# An antibody Fv against a Pandoraea sputorum cold-shock protein

The most distinctive residue at this site was an arginine, set between a proline and a glycine in a short loop joining two strands. It belonged to the target, a cold-shock protein from Pandoraea sputorum, and the binder was an antibody Fv. All the structures and changes in binding described here were computed, not measured.

Target sequence: MPRGTVKSFDKVKGFGYITPEGGDSAAQGIYVNASAIAPPSPEPRELTEGQTVFYQIVKDPRGHVQAAYVRVVESV

Starting Fv: VH: EVQLVESGGGLVQPGRSLRLSCTTSGFTFSDDSMSWFRQAPGKGLEWVGFISTKEYGGTAEYAAFVKGRFTISRDDSRSIAYLQMTSLKPEDTAVYYCSRYDPPQPEKEYWGQGTLVTVSS VL: DILMTQTPLSLSVTPGQPASISCKSSQSLLREFLPTKLYWYLQKPGQSPQLLIYEVSKRASGVPERFSGSGSGTDFTLKIRRVEAEDVGVYYCMQALEAPITFGQGTKVEIK

In silico complex, binder last:
Amino acid sequence: MPRGTVKSFDKVKGFGYITPEGGDSAAQGIYVNASAIAPPSPEPRELTEGQTVFYQIVKDPRGHVQAAYVRVVESV
Amino acid sequence: EVQLVESGGGLVQPGRSLRLSCTTSGFTFSDDSMSWFRQAPGKGLEWVGFISTKEYGGTAEYAAFVKGRFTISRDDSRSIAYLQMTSLKPEDTAVYYCSRYDPPQPEKEYWGQGTLVTVSS
Amino acid sequence: DILMTQTPLSLSVTPGQPASISCKSSQSLLREFLPTKLYWYLQKPGQSPQLLIYEVSKRASGVPERFSGSGSGTDFTLKIRRVEAEDVGVYYCMQALEAPITFGQGTKVEIK
């Protein structure tokens, strides 16, 4: 199960990016929409820069890759 | 300013070939997948296909009516997407549009103004 | 293939009155933990299509608040609260859940 770090998340627009584990933090990262955040999650669904997450990769029919089934991992 | 400009349309005889170009500017072309759509005169919109970025294989997918007659390609150094059409039929007569979809800004989508292809004797 | 069916195919609306357009998909567009890939476009006379609504109900950049989208599963609706002269054109719904990407037939909106 892929793991990554939230690079950014725009809480108003409801999307952001995940840097894959071992990935280049200067790269754009993997698109994540708020609707991809798996419950249980209080409303609103959102992420915060620096959070560690597990996710799945889904390719849309326009050929773009995005994160799905995103779960925040609690850290120490 | 983001711009997409289709060119290369015109009148061609059935059975002939034509290459359309989508010249782009104002964004990092190599980061985006590009789609082609068409619209026959007085008719609705129809998807032709798309091409992914090199990062995701540089692969193309096509609508069934293409049946190996059309090829989508891209030149990232020149920021141009292409639609190569062969074995053209009268039913391919349409305005052809290129389009980009930007997942980081899902509220924005850009279409060119279109180029008309007329396939007639 | 997912067939998209729009009704009505044409509307004639008095300025300032509401308009409503229905779009039905032949299969559910709902997918767990994914946004529903249902979009609305307006093609004004002589222009290329422009995005109005993405992901069922979200307005694209610069789209007036009088436009709203709703629905789920197979049934979707675009509403214009008060139609203005600039809203004339053909409206299309589109699904981008599965290839091939498919559009509804279009709904022509005119001012009477």

Numbering runs sequentially along each chain, not by an antibody scheme. In the starting model, target Arg62 lay against heavy-chain Tyr101 and formed a salt bridge with heavy-chain Glu109. Prolines in CDR-H3 met the target's aromatic residues Phe15, Tyr17, Tyr31 and His64, while CDR-L1 covered a patch around target Ala36. Each mutant was built on the best design so far, the current lead, and compared with it.

## The CDR-L1 patch

The predicted interaction with the target was essentially unaffected by light-chain p.Phe33Trp, and the mutation was not kept. The indole covered the same target residues as the phenyl ring: Ala36, Ala38, Pro39 and Tyr69. Elsewhere, heavy-chain Pro106 lost touch with target Phe15. Phenylalanine apparently already offered as much ring as this nonpolar patch could use.

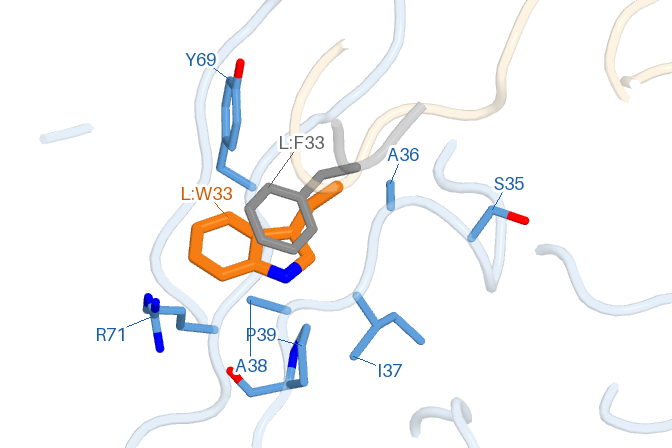
Light-chain p.Phe33Trp near target Ala36, Ala38, Pro39 and Tyr69, with the old side chain gray, the new one orange and target residues blue. The close-ups each come from a single predicted structure, whose polar contacts are dashed; the text goes by what most predictions agree on, which may be fewer bonds.

Computed affinity following light-chain p.Pro35Leu turned out higher, and this mutant became the current lead. The proline had rested on target Asn33, whereas the leucine reached target Ser35 in a helix.

Contacts also shifted farther away. Heavy-chain Glu61 gained a salt bridge to target Lys59, light-chain Ile101 met target Arg62, and heavy-chain Pro104 exchanged target Tyr17 for Tyr31. Heavy-chain Tyr101 and Pro106 stopped packing against target His64 and Phe15, respectively. Replacing the rigid proline may have let the Fv settle differently, so the benefit need not have been local.

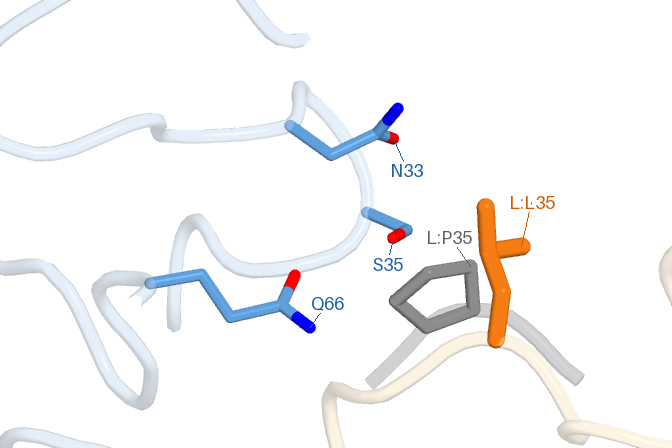
Light-chain p.Pro35Leu beside target Asn33, Ser35 and Gln66.

## The aromatic face and the surroundings of Arg62

The model said that heavy-chain p.Pro104Met weakened the interface, so the proline stayed. In the current lead, this CDR-H3 residue sat against target Phe15 and Tyr31. Methionine gave up both and contacted target Tyr17. Although methionine often pairs well with aromatic rings, its long side chain seemed a poor fit for the space the proline had occupied.

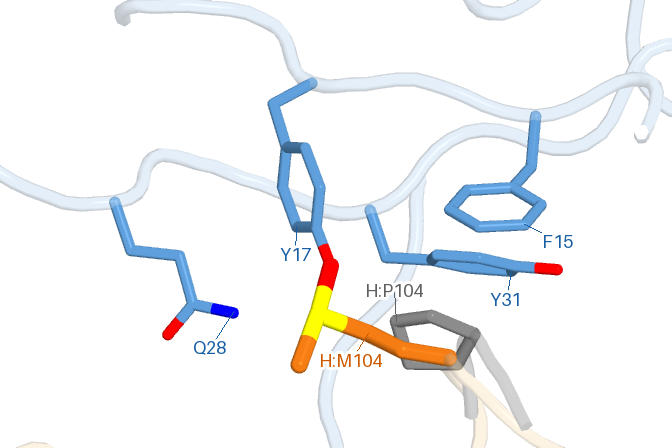
Heavy-chain p.Pro104Met among target Phe15, Tyr17, Gln28 and Tyr31.

Light-chain p.Tyr39Glu seemed to leave predicted affinity about where it was, and was not carried forward. This CDR-L1 tyrosine had hydrogen-bonded to target Arg62, and the glutamate made a salt bridge in its place. A carboxylate is costly to take out of water, which may have cancelled the gain from pairing the charges.

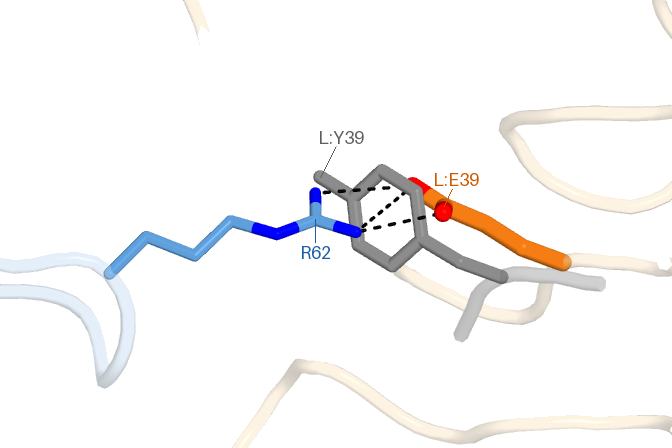
Light-chain p.Tyr39Glu next to target Arg62.

The modelled interaction suffered with heavy-chain p.Tyr101Leu, leaving the current lead in place. Leucine still touched target Arg62, but the hydrogen bond from its backbone to target His64 was gone. So were the bond from heavy-chain Ser33 to the backbone of target Gly63 and the contact of heavy-chain Pro104 with target Tyr31, although light-chain Tyr41 gained a hydrogen bond to the arginine. An aromatic ring can attract a guanidinium group in a way that leucine cannot, which was one plausible reason for the loss.

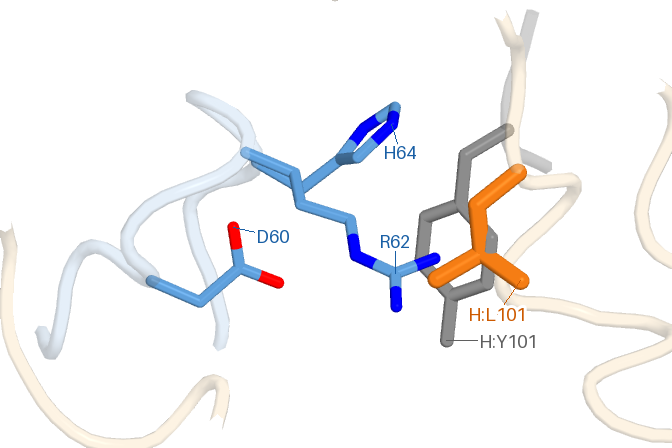
Heavy-chain p.Tyr101Leu with target Asp60, Arg62 and His64.

Predicted affinity following heavy-chain p.Glu109Trp turned out far lower, and the mutant was dropped. The CDR-H3 glutamate had formed a salt bridge with target Arg62. With tryptophan, the complex could not be placed reliably, so there were no new contacts to interpret. Removing the arginine's counter-charge and adding a bulky ring could each have contributed.

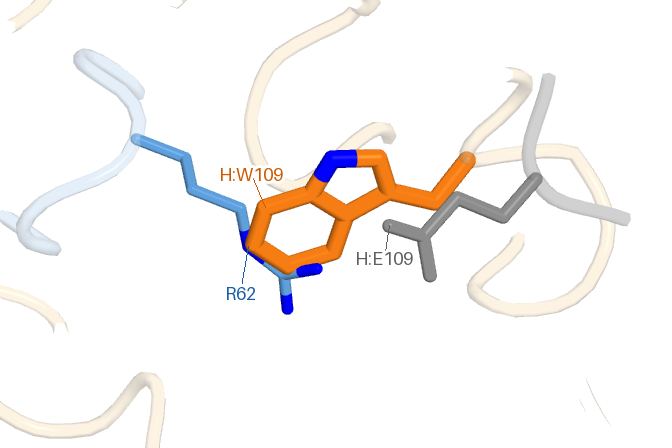
Heavy-chain p.Glu109Trp laid onto the earlier design's pose, beside target Arg62.

According to the model, heavy-chain p.Pro104Ile weakened the interface, and it was set aside. Isoleucine kept the proline's contacts with target Phe15 and Tyr31 and added Tyr17, while light-chain Tyr41 gained a hydrogen bond to target Arg62. Those additions did not explain the decline. Taken with the methionine result, it suggested that extra bulk here was unwelcome even when it touched more of the target.

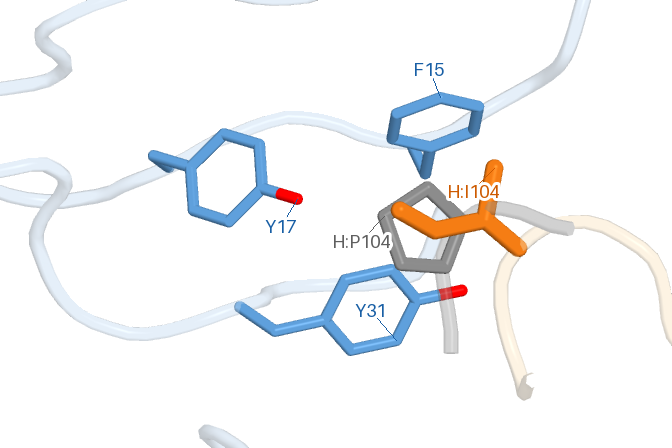
Heavy-chain p.Pro104Ile against target Phe15, Tyr17 and Tyr31.

Heavy-chain p.Ser35Trp appeared to leave computed affinity much lower, and the serine was retained. That small CDR-H1 residue had only grazed target Arg62, and the tryptophan mutant gave no trustworthy arrangement of the complex. An indole here may well have taken up room that the arginine needed.

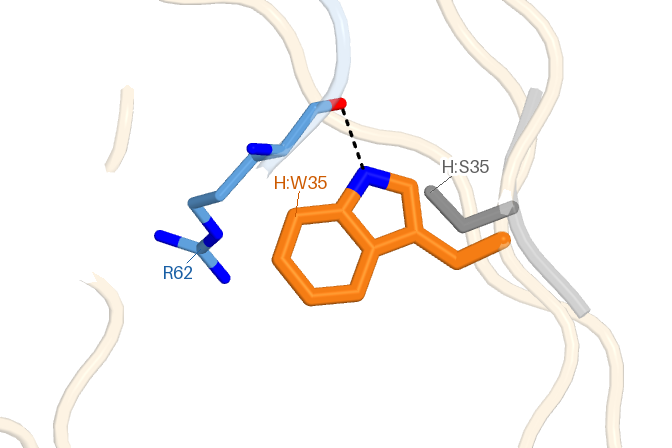
Heavy-chain p.Ser35Trp near target Arg62.

## CDR-H3 along the target's strands

The predicted interaction benefited from heavy-chain p.Pro104Ala, which joined light-chain Leu35 in the current lead. Alanine kept the contact with target Phe15 and gave up the one with Tyr31, so the contacts alone did not account for the gain. Size offered a consistent reading, since methionine and isoleucine had both fared worse than proline. A methyl group, perhaps helped by a freer backbone, may have let the loop lie more comfortably on the aromatic face.

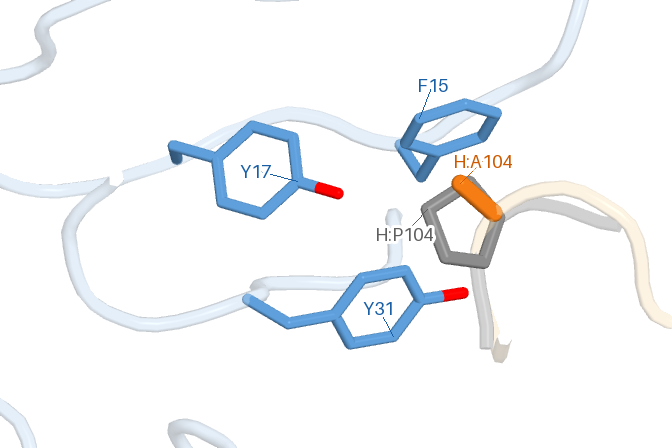
Heavy-chain p.Pro104Ala with target Phe15, Tyr17 and Tyr31.

Modelled affinity after heavy-chain p.Pro103Thr came out far lower, and the mutation was discarded. Threonine still lay against target Tyr31 and His64, but lacked the hydrogen bond that the proline's backbone had made to Tyr31. Heavy-chain Ser33 also lost its bond to the backbone of target Gly63. The short, partly polar side chain presumably offered nothing to offset these losses.

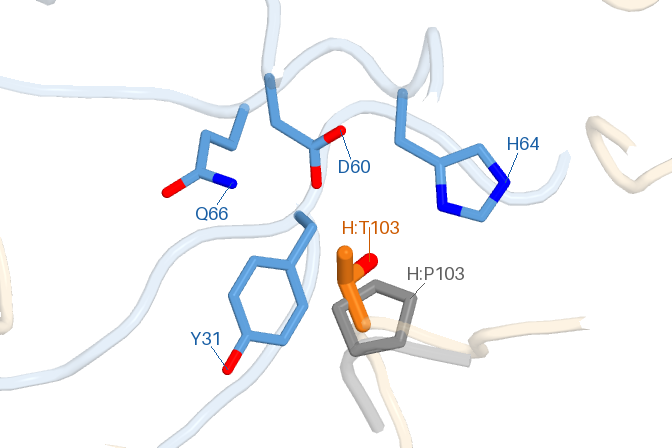
Heavy-chain p.Pro103Thr among target Tyr31, Asp60, His64 and Gln66.

Heavy-chain p.Tyr101Leu, now made with heavy-chain Ala104 present, greatly weakened the modelled interface and was again rejected. Both side chains contacted target Arg62. This time, however, it was the leucine whose backbone hydrogen-bonded to target His64, a bond the current lead lacked. Leucine had thus done worse whether that bond was lost or gained, which pointed to the missing tyrosine ring as the likelier cause.

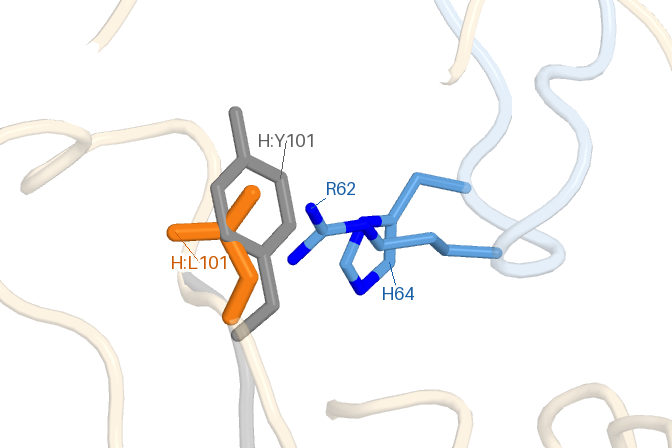
Heavy-chain p.Tyr101Leu beside target Arg62 and His64.

It seemed that heavy-chain p.Pro103Leu left predicted affinity higher, and this mutant took over as the current lead. Leucine preserved the packing against target Tyr31 and His64 and extended it to Gln66. Like threonine, it lost the backbone hydrogen bond to target Tyr31, so that bond was evidently dispensable. A longer nonpolar side chain probably repaid the loss by covering more of the strand surface.

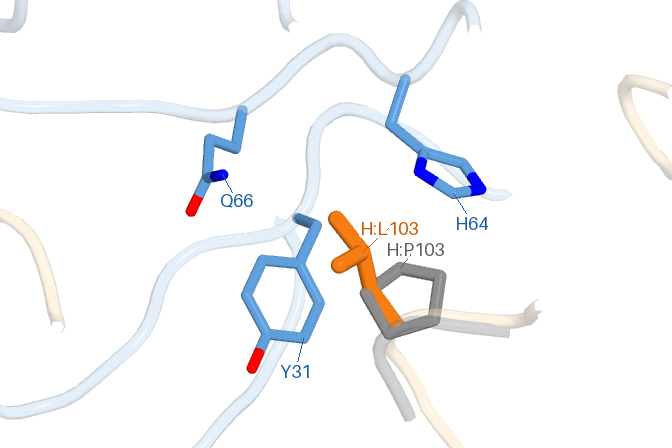
Heavy-chain p.Pro103Leu against target Tyr31, His64 and Gln66.

The computed interaction suffered badly with heavy-chain p.Leu103Ser, so the leucine stayed. Serine held on to target His64 but no longer reached Tyr31 or Gln66. Light-chain Leu35 also came away from target Ser35, while light-chain Ile101 picked up target Arg62. Both small hydroxyl-bearing residues had now fared poorly here, supporting the idea that this position needed hydrophobic surface.

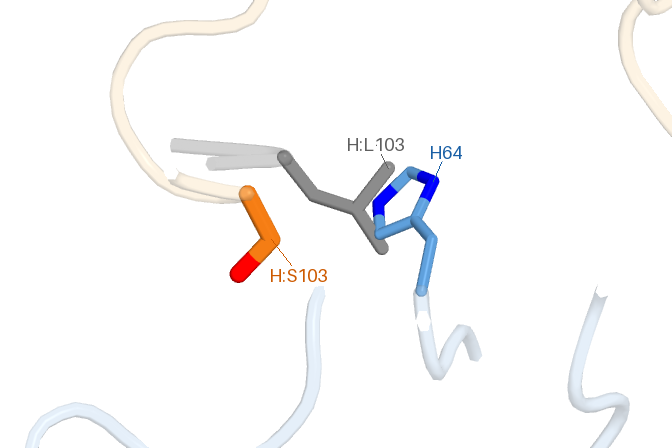
Heavy-chain p.Leu103Ser near target His64, with the old binder laid onto the new pose.

Expected affinity following heavy-chain p.Asp102Lys was about unchanged, and the aspartate was kept. Either residue only brushed target His64, though the neighbouring heavy-chain Tyr101 lost its packing against that histidine in the mutant. Tolerance of a full charge reversal suggested that this side chain had no important electrostatic partner on the target.

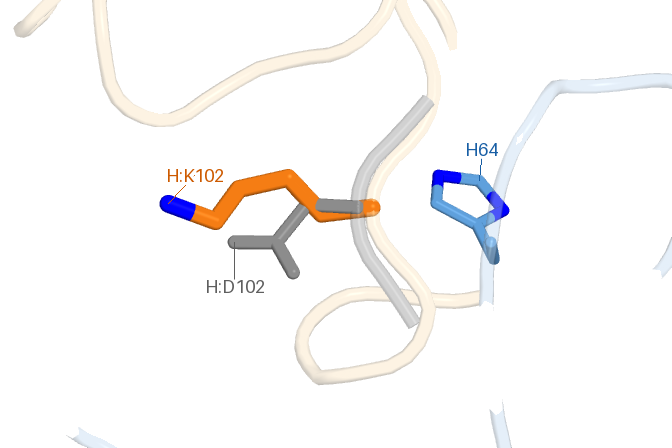
Heavy-chain p.Asp102Lys next to target His64.

## The CDR-H1 and CDR-H2 side

The model said that heavy-chain p.Asp32Ser left the interface intact, with no gain to displace the current lead. Neither aspartate nor serine at this CDR-H1 position made a persistent contact with the target, which was probably why removing the charge mattered so little.

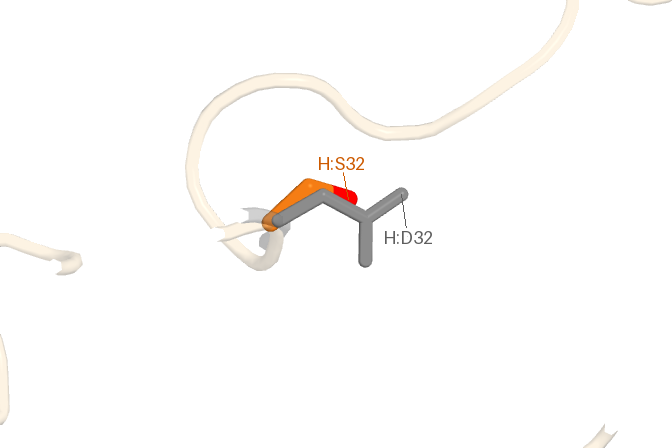
Heavy-chain p.Asp32Ser, with no target residue close enough to be drawn.

Heavy-chain p.Ser35Glu appeared to leave predicted affinity lower, and was not adopted. Where serine had scarcely reached target Arg62, glutamate pressed against it and formed a salt bridge. Light-chain Ala96 also met the arginine, but light-chain Tyr41 lost its hydrogen bond to it. Heavy-chain Ser33 traded its bond to the backbone of target Gly63 for bonds to target His64 and the Arg62 backbone.

The new salt bridge therefore came with a rearranged network around an arginine that already had an acidic partner. Since tryptophan had also done poorly here, crowding was a reasonable common explanation, possibly compounded by the cost of burying another charge.

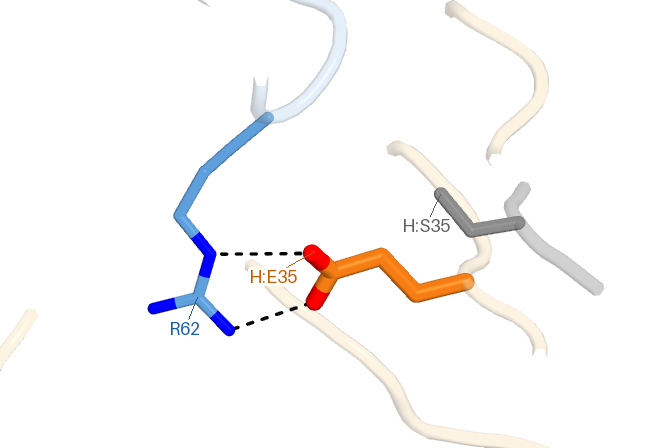
Heavy-chain p.Ser35Glu beside target Arg62.

The modelled interaction was largely unaffected by heavy-chain p.Phe50Tyr, and the phenylalanine remained. Both rings at this CDR-H2 position lay across target Pro61, Arg62 and Gly63. Tyrosine also reached target Lys59, which gained a hydrogen bond from heavy-chain Thr59. Contacts with a flexible lysine often yield little because water competes for it, and that may have applied here.

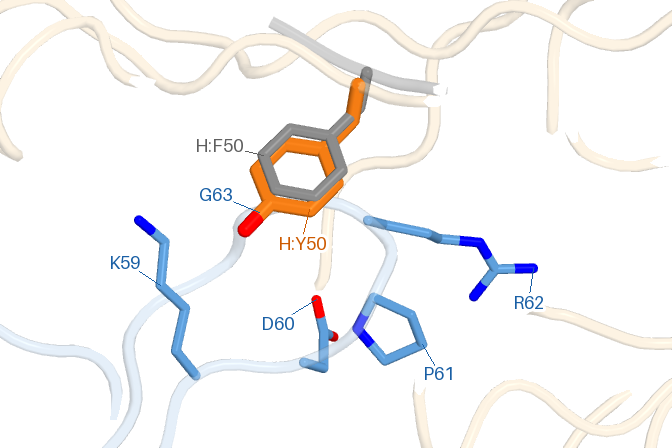
Heavy-chain p.Phe50Tyr along target Lys59, Asp60, Pro61, Arg62 and Gly63.

Computed affinity following heavy-chain p.Glu55Gln turned out much the same, and the current lead stood. The CDR-H2 glutamate had skimmed target Ala27 and Gly29, while glutamine made no lasting contact. Neither of those loop residues carried a charge, so neutralising the acid presumably gave up little.

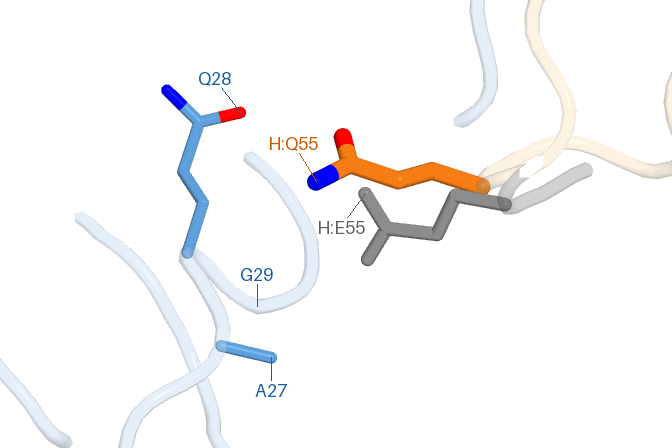
Heavy-chain p.Glu55Gln near target Ala27, Gln28 and Gly29.

## The interface as a whole

The best design was light-chain p.Pro35Leu + heavy-chain p.Pro103Leu + heavy-chain p.Pro104Ala. It was predicted to bind far better than the starting Fv, although confidence in its modelled interface was only moderate.

Final Fv: VH: EVQLVESGGGLVQPGRSLRLSCTTSGFTFSDDSMSWFRQAPGKGLEWVGFISTKEYGGTAEYAAFVKGRFTISRDDSRSIAYLQMTSLKPEDTAVYYCSRYDLAQPEKEYWGQGTLVTVSS VL: DILMTQTPLSLSVTPGQPASISCKSSQSLLREFLLTKLYWYLQKPGQSPQLLIYEVSKRASGVPERFSGSGSGTDFTLKIRRVEAEDVGVYYCMQALEAPITFGQGTKVEIK

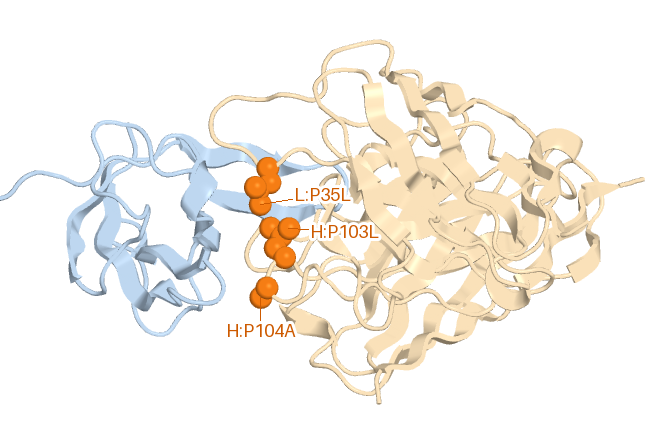
The whole final complex, with the target pale blue, the binder pale orange and the side chains that differ from the start as orange spheres.

The predictions favored a binder organised around target Arg62 and its loop. Heavy-chain Glu109 supplied the counter-charge, heavy-chain Tyr101 an aromatic face and the light-chain framework residue Tyr41 a hydrogen bond. Heavy-chain Ser33 bonded to the backbone of target Gly63, and either phenylalanine or tyrosine served at heavy-chain position 50. The models disfavored leucine at heavy-chain 101, tryptophan at heavy-chain 109 and both larger replacements for heavy-chain Ser35. Extra salt bridges to the arginine brought no predicted benefit.

On the target's aromatic face, the predictions favored different side chains at adjacent positions. Heavy-chain 103 did best with a hydrophobic residue long enough to span target Tyr31, His64 and Gln66, and badly with small polar ones. Heavy-chain 104 did best with a small alanine against target Phe15, and worse with bulkier hydrophobics.

In CDR-L1, the models preferred leucine to proline at light-chain 35 and accepted either aromatic ring tried at light-chain 33. Charge changes at the peripheral heavy-chain positions 32, 55 and 102 made little difference. Every retained mutation replaced a proline, but several other proline replacements lowered predicted affinity, so what the predictions favored at those positions was a nonpolar side chain sized to the surface it faced.